# Antibody Fv variants against the Frizzled-6 FZ domain

The target is the FZ domain of mouse Frizzled-6.

Target sequence: HSLFTCEPITVPRCMKMTYNMTFFPNLMGHYDQGIAAVEMGHFLHLANLECSPNIEMFLCQAFIPTCTEQIHVVLPCRKLCEKIVSDCKKLMDTFGIRWPEELECNRLPHCDDT

Starting Fv, with heavy (HC) and light (LC) chains each numbered sequentially: VH: QVQLVQSGAEVKKPGASVKVSCKASGYTFTSYNINWVRQAPGQGLEWMGWIVPYSGLTNYAQKVQGRVTMTADTSTSTAYMDLRSLRSDDTAVYYCARQIISMYLEGLDVWGQGTTVTVSS VL: DIVMTQTPLSLSVTPGQPASISCKSSQSVQFKPGLNFLYWYLQKPGQPPQLLIYKASNRASGVPDRFSGSGSGTDFTLKISRVEAEDVGIYYCMQMFQPPFTFGQGTKVEIK

Structure prediction before any mutation:
Amino acid sequence: HSLFTCEPITVPRCMKMTYNMTFFPNLMGHYDQGIAAVEMGHFLHLANLECSPNIEMFLCQAFIPTCTEQIHVVLPCRKLCEKIVSDCKKLMDTFGIRWPEELECNRLPHCDDT
Amino acid sequence: QVQLVQSGAEVKKPGASVKVSCKASGYTFTSYNINWVRQAPGQGLEWMGWIVPYSGLTNYAQKVQGRVTMTADTSTSTAYMDLRSLRSDDTAVYYCARQIISMYLEGLDVWGQGTTVTVSS
Amino acid sequence: DIVMTQTPLSLSVTPGQPASISCKSSQSVQFKPGLNFLYWYLQKPGQPPQLLIYKASNRASGVPDRFSGSGSGTDFTLKISRVEAEDVGIYYCMQMFQPPFTFGQGTKVEIK
């Protein structure tokens, strides 16, 4: 559980990402993959219902963020966040699922990479 | 084992209040919603609302909005349903039920034994 | 509110014979193709309800395979391929597509 160093991803649901290394603490202030996986579990029902096509990727990017060998966190992007929140709002309201304040979409970087 | 154990039967007069408890055991209380459902004698099931124990967020059926308060005490793993301004048509068996198990929105998978509330003059 | 209508309201079945219960919703309970927030419960005499079928067609843990659910949108069916004595009780459908979550009126199944 080394803070501020890249480590291999150990969370099974996030092993299919295009990245294999992660870095802590994450945006929510979790200090290891175990804690992050438990907290990510609050939103896995949305991914399992497939209310938005990229929700699993977004959750992994937020809770188990990618790490470069230059020791910095790459955040999920705003446009992806906005689409997920829009697509899933009805289900979240129906079942009392709260979107984390730490992941409010306007706090995330733009997805533009033309 | 997962179970929900409710408080005992209550007899009340119109205009009074009742508070039913629902104690959870065998699972992580803060990870699942608690729904309240009632059943009048000889009648079907009526959903009253849910509470998210982690945050205290609630959603009440419009029919009981303004008269019901649902709370949760995470330190004792107990949910409460407080129904005020009781009327004779509130006579029912009141159930608490857990929402969601590992199988993605499986509905109300575990139910308490029920609490009979009788409202009579 | 979404009104859930069950037919029949009462059913007498010879042991070993099939039974079928219809549940119709006043509006769609389908979130997307293949995902319907429709649930079936059995309430045996003197007991709380117990979950049988979730999301229209999935059997809950421990439910015998003689129970099956089908349907989509507004029309749903619960089938019992061979009714047994322990299947006696009142069957309810329920939608969890939108609050307030609503139940059908119930179908009483008896052995004849």
């Amino acid at each position: 559980h080394s803070l501020f160093t890249c480590e291999p991803i150990t969370v099974p649901r996030c092993m299919k990402m295009t990245y294999n290394m992660t870095f802590f603490p994450n945006l929510m202030g979790h200090y290891d993959q175990g804690i992050a996986a438990v907290e990510m579990g609050h939103f896995l029902h949305l991914a399992n219902l497939e209310c938005s096509p990229n929700i699993e990727m977004f959750l992994c990017q937020a809770f188990i963020p990618t790490c470069t060998e230059q020791i910095h966190v790459v955040l999920p992007c705003r446009k992806l966040c906005e689409k997920i929140v829009s697509d899933c709002k009805k289900l979240m309201d129906t079942f009392g699922i709260r979107w984390p304040e730490e992941l409010e979409c306007n706090r995330l970087p733009h997805c533009d990479d033309t | 084992q997962v179970q929900l154990v409710q408080s005992g039967a209550e007899v009340k007069k119109p205009g009074a209040s009742v508070k039913v408890s629902c104690k959870a055991s065998g699972y992580t209380f803060t990870s699942y919603n608690i729904n309240w459902v009632r059943q009048a004698p000889g009648q079907g099931l009526e959903w009253m609302g849910w509470i998210v124990p982690y945050s205290g967020l609630t959603n009440y059926a419009q029919k009981v909005q303004g008269r019901v308060t649902m709370t949760a005490d995470t330190s004792t793993s107990t949910a409460y349903m407080d129904l005020r301004s009781l009327r004779s048509d509130d006579t029912a068996v009141y159930y608490c039920a857990r929402q969601i198990i590992s199988m993605y929105l499986e509905g109300l998978d575990v139910w308490g034994q029920g609490t009979t509330v009788t409202v009579s003059s | 509110d979404i009104v859930m209508t069950q037919t029949p309201l009462s059913l007498s079945v010879t042991p070993g014979q099939p039974a079928s219960i219809s549940c119709k919703s006043s509006q769609s309970v389908q979130f997307k193709p293949g995902l319907n927030f429709l649930y079936w419960y059995l309430q045996k005499p003197g007991q709380p309800p117990q979950l049988l079928i979730y999301k229209a067609s999935n059997r809950a843990s421990g439910v015998p395979d003689r129970f099956s659910g089908s349907g989509s949108g507004t029309d749903f069916t619960l089938k019992i391929s061979r009714v047994e004595a322990e299947d006696v009780g009142i069957y309810y459908c329920m939608q969890m597509f939108q609050p307030p979550f609503t139940f059908g009126q119930g179908t009483k199944v008896e052995i004849k």

All structures and effects described here are computational predictions, and none has been confirmed by experiment.

## The light-chain loops and CDR-H2

Trial 1, LC Q98T/P99Q, slightly underperforms the starting design in silico. In CDR-L3, LC Pro99 rests against target Thr94, whereas glutamine hydrogen-bonds to that residue's backbone. LC position 98 only grazes the target with either side chain. The starting design remains the parent, the best design so far, on which each trial is built.

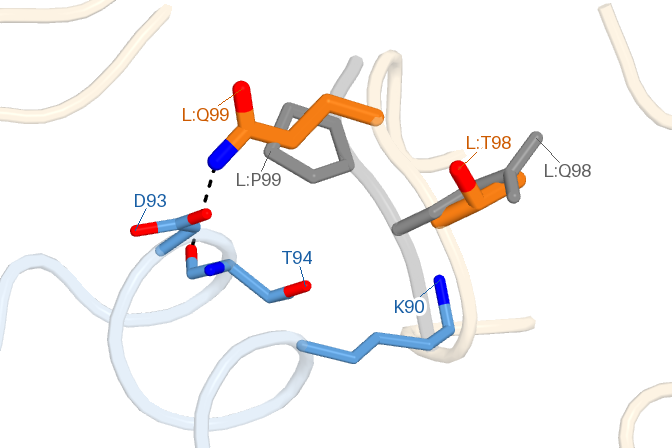
LC Q98T/P99Q near target Lys90, Asp93 and Thr94, with old side chains gray, new ones orange and target residues blue. Dashes in these pictures mark polar contacts in a single prediction; the text follows the consensus of the predictions, so the two can differ.

In trial 2, HC S55Y leaves predicted binding essentially unchanged and is not kept. The CDR-H2 serine has no stable partner, while tyrosine reaches target Arg98. Losses elsewhere, including the packing of HC Trp50 and Gln99 against target Phe95, may offset this gain.

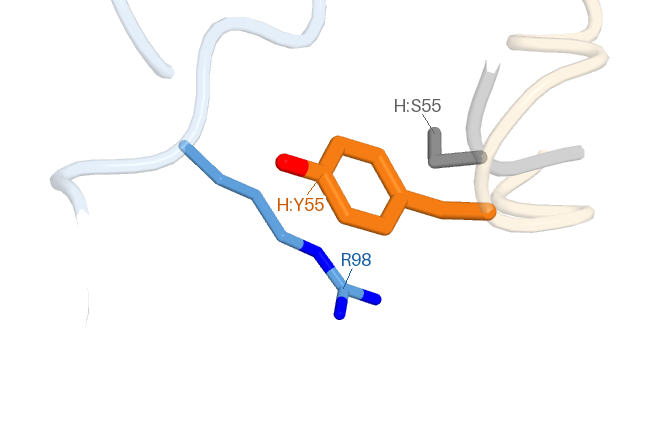
HC S55Y beside target Arg98.

Trial 3, HC S55Q with LC F101Q, is predicted to bind far worse and is discarded. In the parent, LC Phe101 of CDR-L3 lies against target Thr94 and Phe95. A polar amide plausibly substitutes poorly for that ring, but the variant cannot be placed reliably on the target, and neither replacement is tested alone.

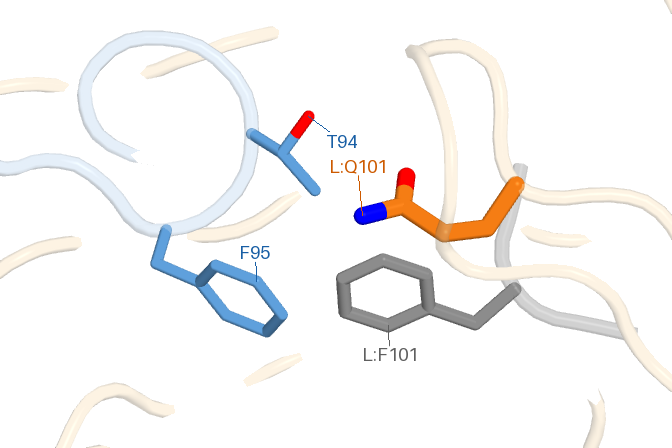
LC F101Q with target Thr94 and Phe95.

Trial 4 pairs HC L57Y with LC F37W, and predicted binding is greatly reduced. HC Leu57 in CDR-H2 originally covers target Gly96, and LC Phe37 in CDR-L1 meets target Leu91. Larger rings may crowd these sites, although the modelled complex is too uncertain to show it. The parent stands.

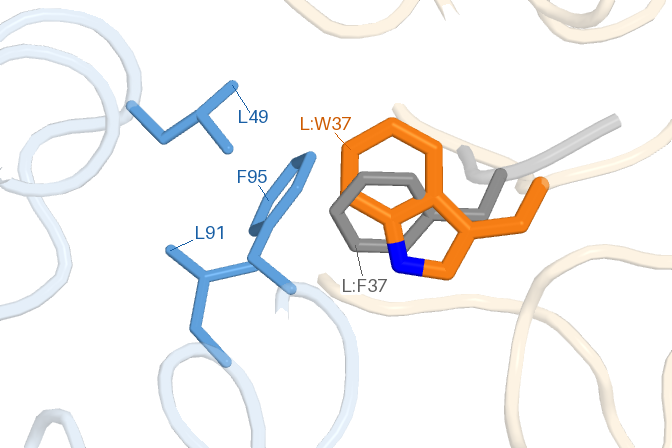
LC F37W with target Leu49, Leu91 and Phe95.

In trial 5, LC F97T is expected to hurt binding and is dropped. The CDR-L3 phenylalanine lies along target Lys90, while the threonine variant makes a backbone hydrogen bond to target Thr94. Contacts appear at target Glu39, His42 and His45, but others are lost at Leu49, Glu50 and Phe95. The ring may therefore help seat the Fv.

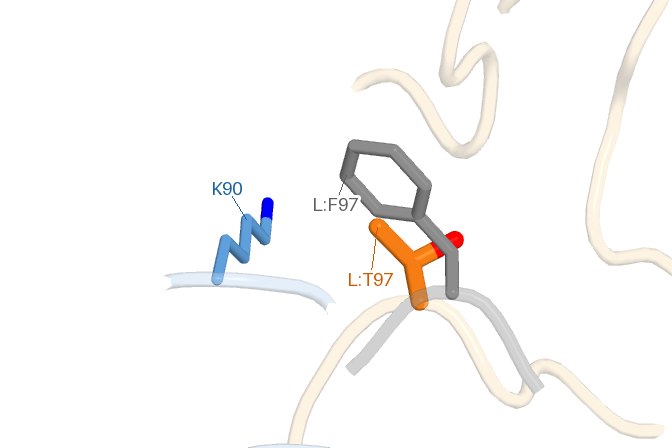
LC F97T beside target Lys90.

## The heavy-chain loops and the edges of the site

Trial 6, HC Y104G/L105H, slightly outperforms the parent in silico and takes its place. In CDR-H3, HC Tyr104 packs against target Asn48, and HC Leu105 against target Leu49 and Phe95. Afterwards, glycine only brushes Asn48 and histidine has no lasting contact. These losses do not explain the gain, though glycine might let the loop settle differently.

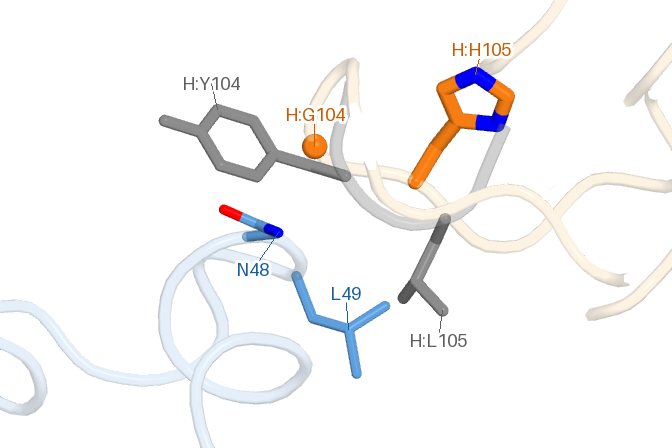
HC Y104G/L105H near target Asn48 and Leu49, with the old binder superimposed on the new pose.

Trial 7 repeats HC S55Y, and predicted binding is slightly improved, so the tyrosine is carried forward. Serine now skims target Arg98, whereas the ring offers a broad face for the arginine to lie against. The contrast with trial 2 suggests that the benefit depends on the altered CDR-H3.

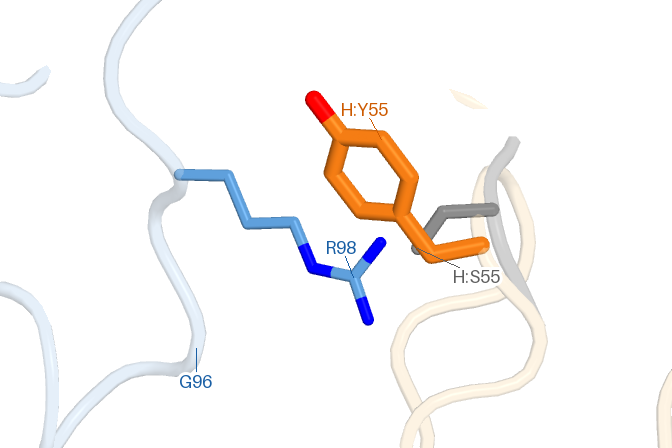
HC S55Y with target Gly96 and Arg98.

Trial 8, HC S31L/E106I, is predicted to bind about as well as the parent, which is retained. In CDR-H1, leucine turns glancing contacts into packing against target Gly41 and His42, with a backbone hydrogen bond to His45. In CDR-H3, isoleucine meets target Leu49 and Phe95 just as glutamate does. LC Met96 loses target Phe95, perhaps cancelling the gains.

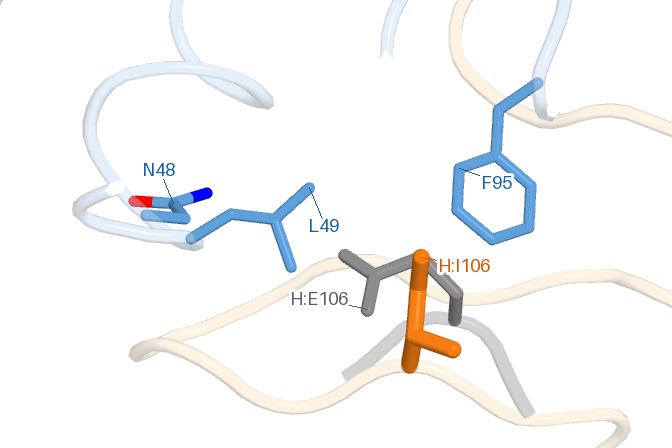
HC E106I with target Asn48, Leu49 and Phe95.

Trial 9, HC S31H with LC P99N, slightly underperforms in silico and is set aside. Histidine makes the contacts seen with leucine and adds a hydrogen bond to the backbone of target Val38. Asparagine, like glutamine in trial 1, trades proline's packing for a bond to the target Thr94 backbone. Both results hint that proline suits this site, although neither isolates it.

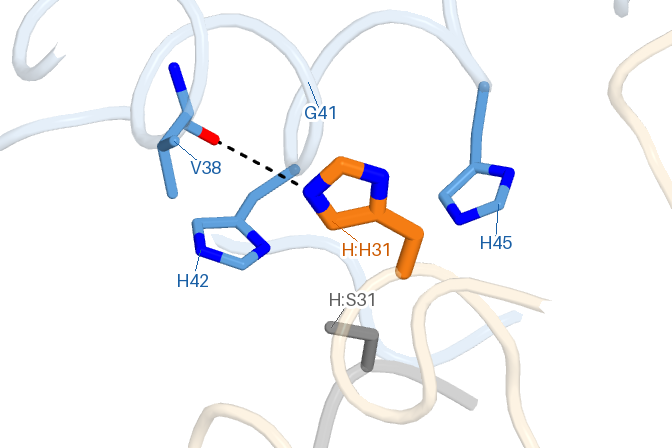
HC S31H with target Val38, Gly41, His42 and His45.

## The surface around target Phe95

With HC Q99L and LC Q98E, trial 10 is more likely to bind, by the model, and becomes the parent. Leucine preserves the CDR-H3 contact with target Phe95 while making it nonpolar. LC Glu98 forms a salt bridge with target Lys90, which the neutral glutamine scarcely reaches. Either replacement, or both, could account for the gain.

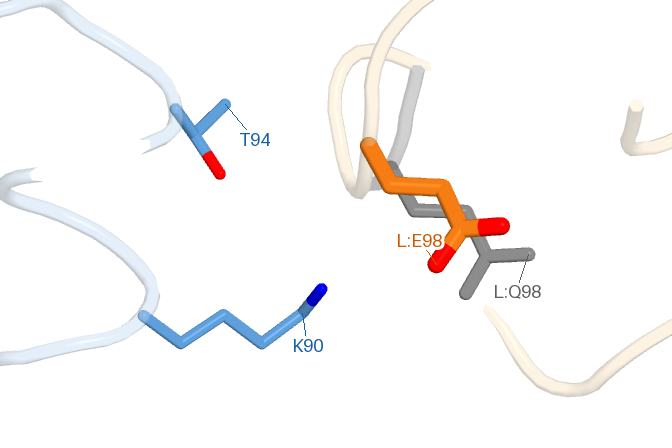
LC Q98E with target Lys90 and Thr94.

In trial 11, HC Y32W/W50T makes little difference to predicted binding and is not adopted. Either ring at HC position 32 lies against target His45. Threonine gives up HC Trp50's packing across target Thr94, Phe95 and Gly96, and its hydrogen bond to the Thr94 backbone. New CDR-H2 contacts with target His42 and Arg98 may compensate.

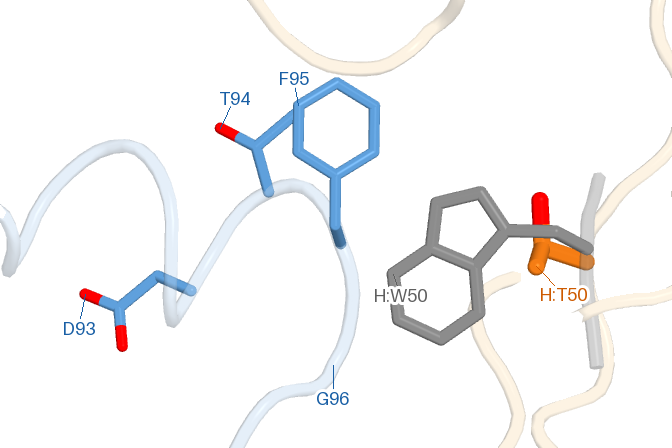
HC W50T with target Asp93, Thr94, Phe95 and Gly96.

Trial 12, HC I101N, is predicted to bind worse, so isoleucine stays. Asparagine keeps this CDR-H3 position's contacts with target His45 but loses the backbone hydrogen bond to Asn48 and the packing against Leu49 and Phe95. That hydrophobic patch probably favors a nonpolar side chain over an amide of similar size.

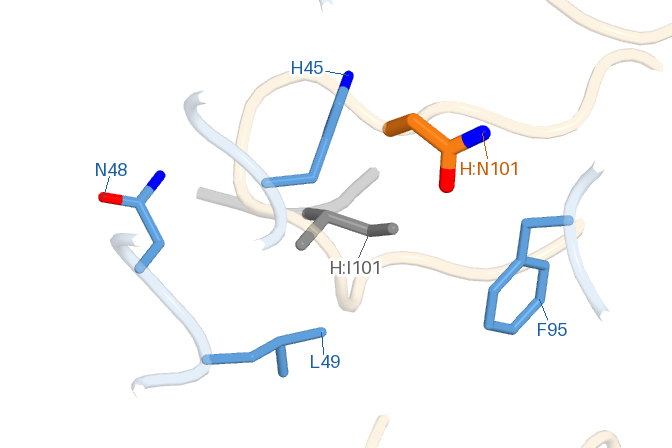
HC I101N with target His45, Asn48, Leu49 and Phe95.

## The CDR-H3 tip, CDR-L1 and CDR-H2

Trial 13, HC M103E/H105L, improves predicted binding, and both replacements are kept. Methionine only grazes target Arg13 and Asn48, whereas glutamate settles against Arg13. Their opposite charges may help, though no salt bridge is modelled. HC position 105 has no consistent contact before or after, but an indirect contribution remains possible.

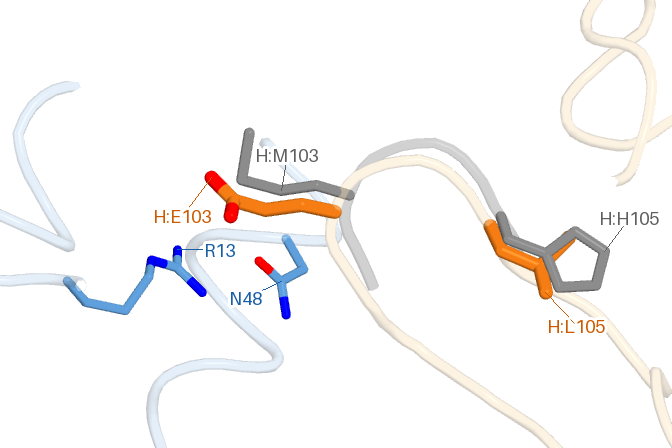
HC M103E/H105L with target Arg13 and Asn48.

Trial 14, HC L57Y with LC F37Y, underperforms the parent in silico and is rejected. HC Tyr57 exchanges leucine's contact at target Gly96 for packing and a hydrogen bond at Arg98. LC Tyr37 still meets target Leu49, Leu91 and Phe95 and adds a bond to the Leu49 backbone, while LC Lys55 loses its bond to target Asn48. As in trial 4, added bulk at either position may be responsible.

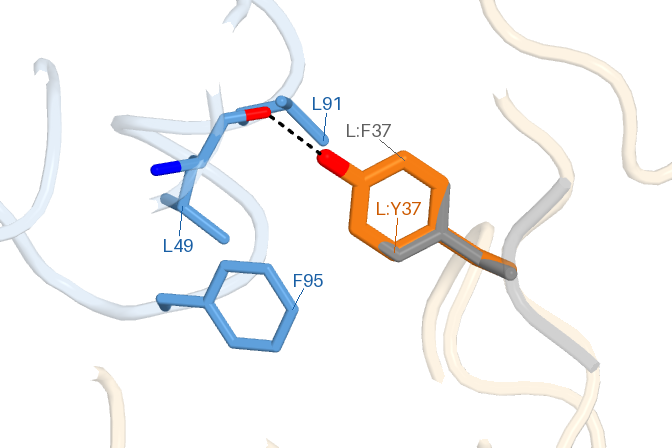
LC F37Y with target Leu49, Leu91 and Phe95.

Trial 15, HC W50I/Y54T, is far less likely to bind, by the model, and is not kept. Neither new CDR-H2 residue engages the target steadily. The HC Trp50 contacts vanish, along with HC Tyr54's hydrogen bond to target Glu39 and packing against His42. Because trial 11 tolerates losing the tryptophan, the cause may be the missing tyrosine, the isoleucine itself or the combination.

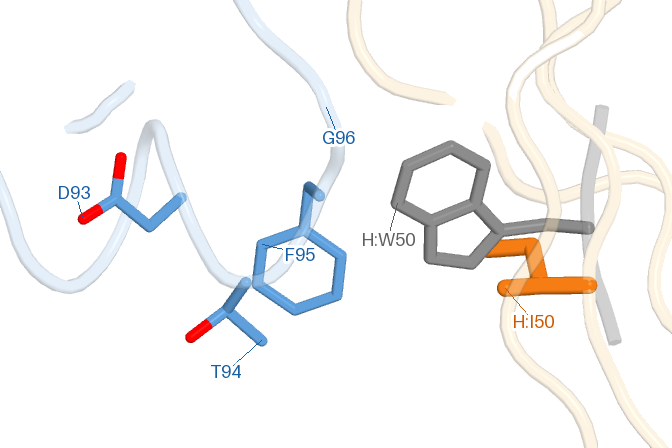
HC W50I with target Asp93, Thr94, Phe95 and Gly96.

## The interface as a whole

The best-ranked design is that of trial 13, which carries HC S55Y/Q99L/M103E/Y104G and LC Q98E and is predicted to bind far better than the start, with a confidently modelled interface.

Its sequence: VH: QVQLVQSGAEVKKPGASVKVSCKASGYTFTSYNINWVRQAPGQGLEWMGWIVPYYGLTNYAQKVQGRVTMTADTSTSTAYMDLRSLRSDDTAVYYCARLIISEGLEGLDVWGQGTTVTVSS VL: DIVMTQTPLSLSVTPGQPASISCKSSQSVQFKPGLNFLYWYLQKPGQPPQLLIYKASNRASGVPDRFSGSGSGTDFTLKISRVEAEDVGIYYCMQMFEPPFTFGQGTKVEIK

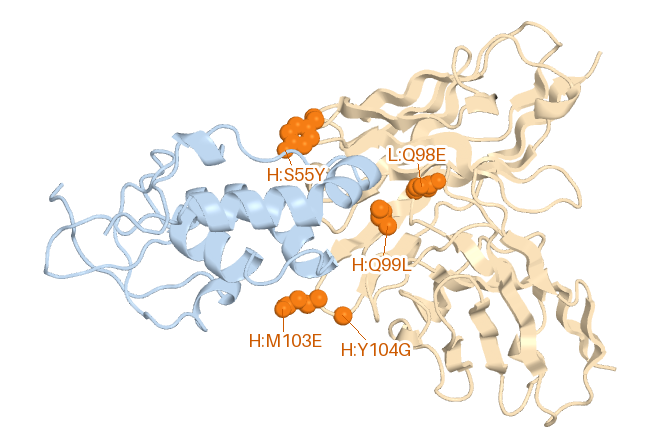
The final complex, with the target pale blue, the binder pale orange and side chains that differ from the start as orange spheres.

The predictions favor nonpolar coverage of target Leu49, Leu91, Thr94 and Phe95, supplied by HC Trp50, Leu99 and Ile101 and by LC Phe37, Pro99 and Phe101. Around this core, they favor aromatic rings at HC 54, HC 55 and LC 97, facing target His42, Arg98 and Lys90, respectively. Glutamates at LC 98 and HC 103, opposite target Lys90 and Arg13, and glycine at HC 104 also appear favorable, though each is tested only in a pair.

The predictions disfavor small polar residues at HC 101 or LC 97. Paired replacements also argue against amides at LC 99 or 101, enlarging HC 57 and LC 37 together, and removing both rings at HC 50 and 54. An added hydrogen bond does not by itself signal better predicted binding.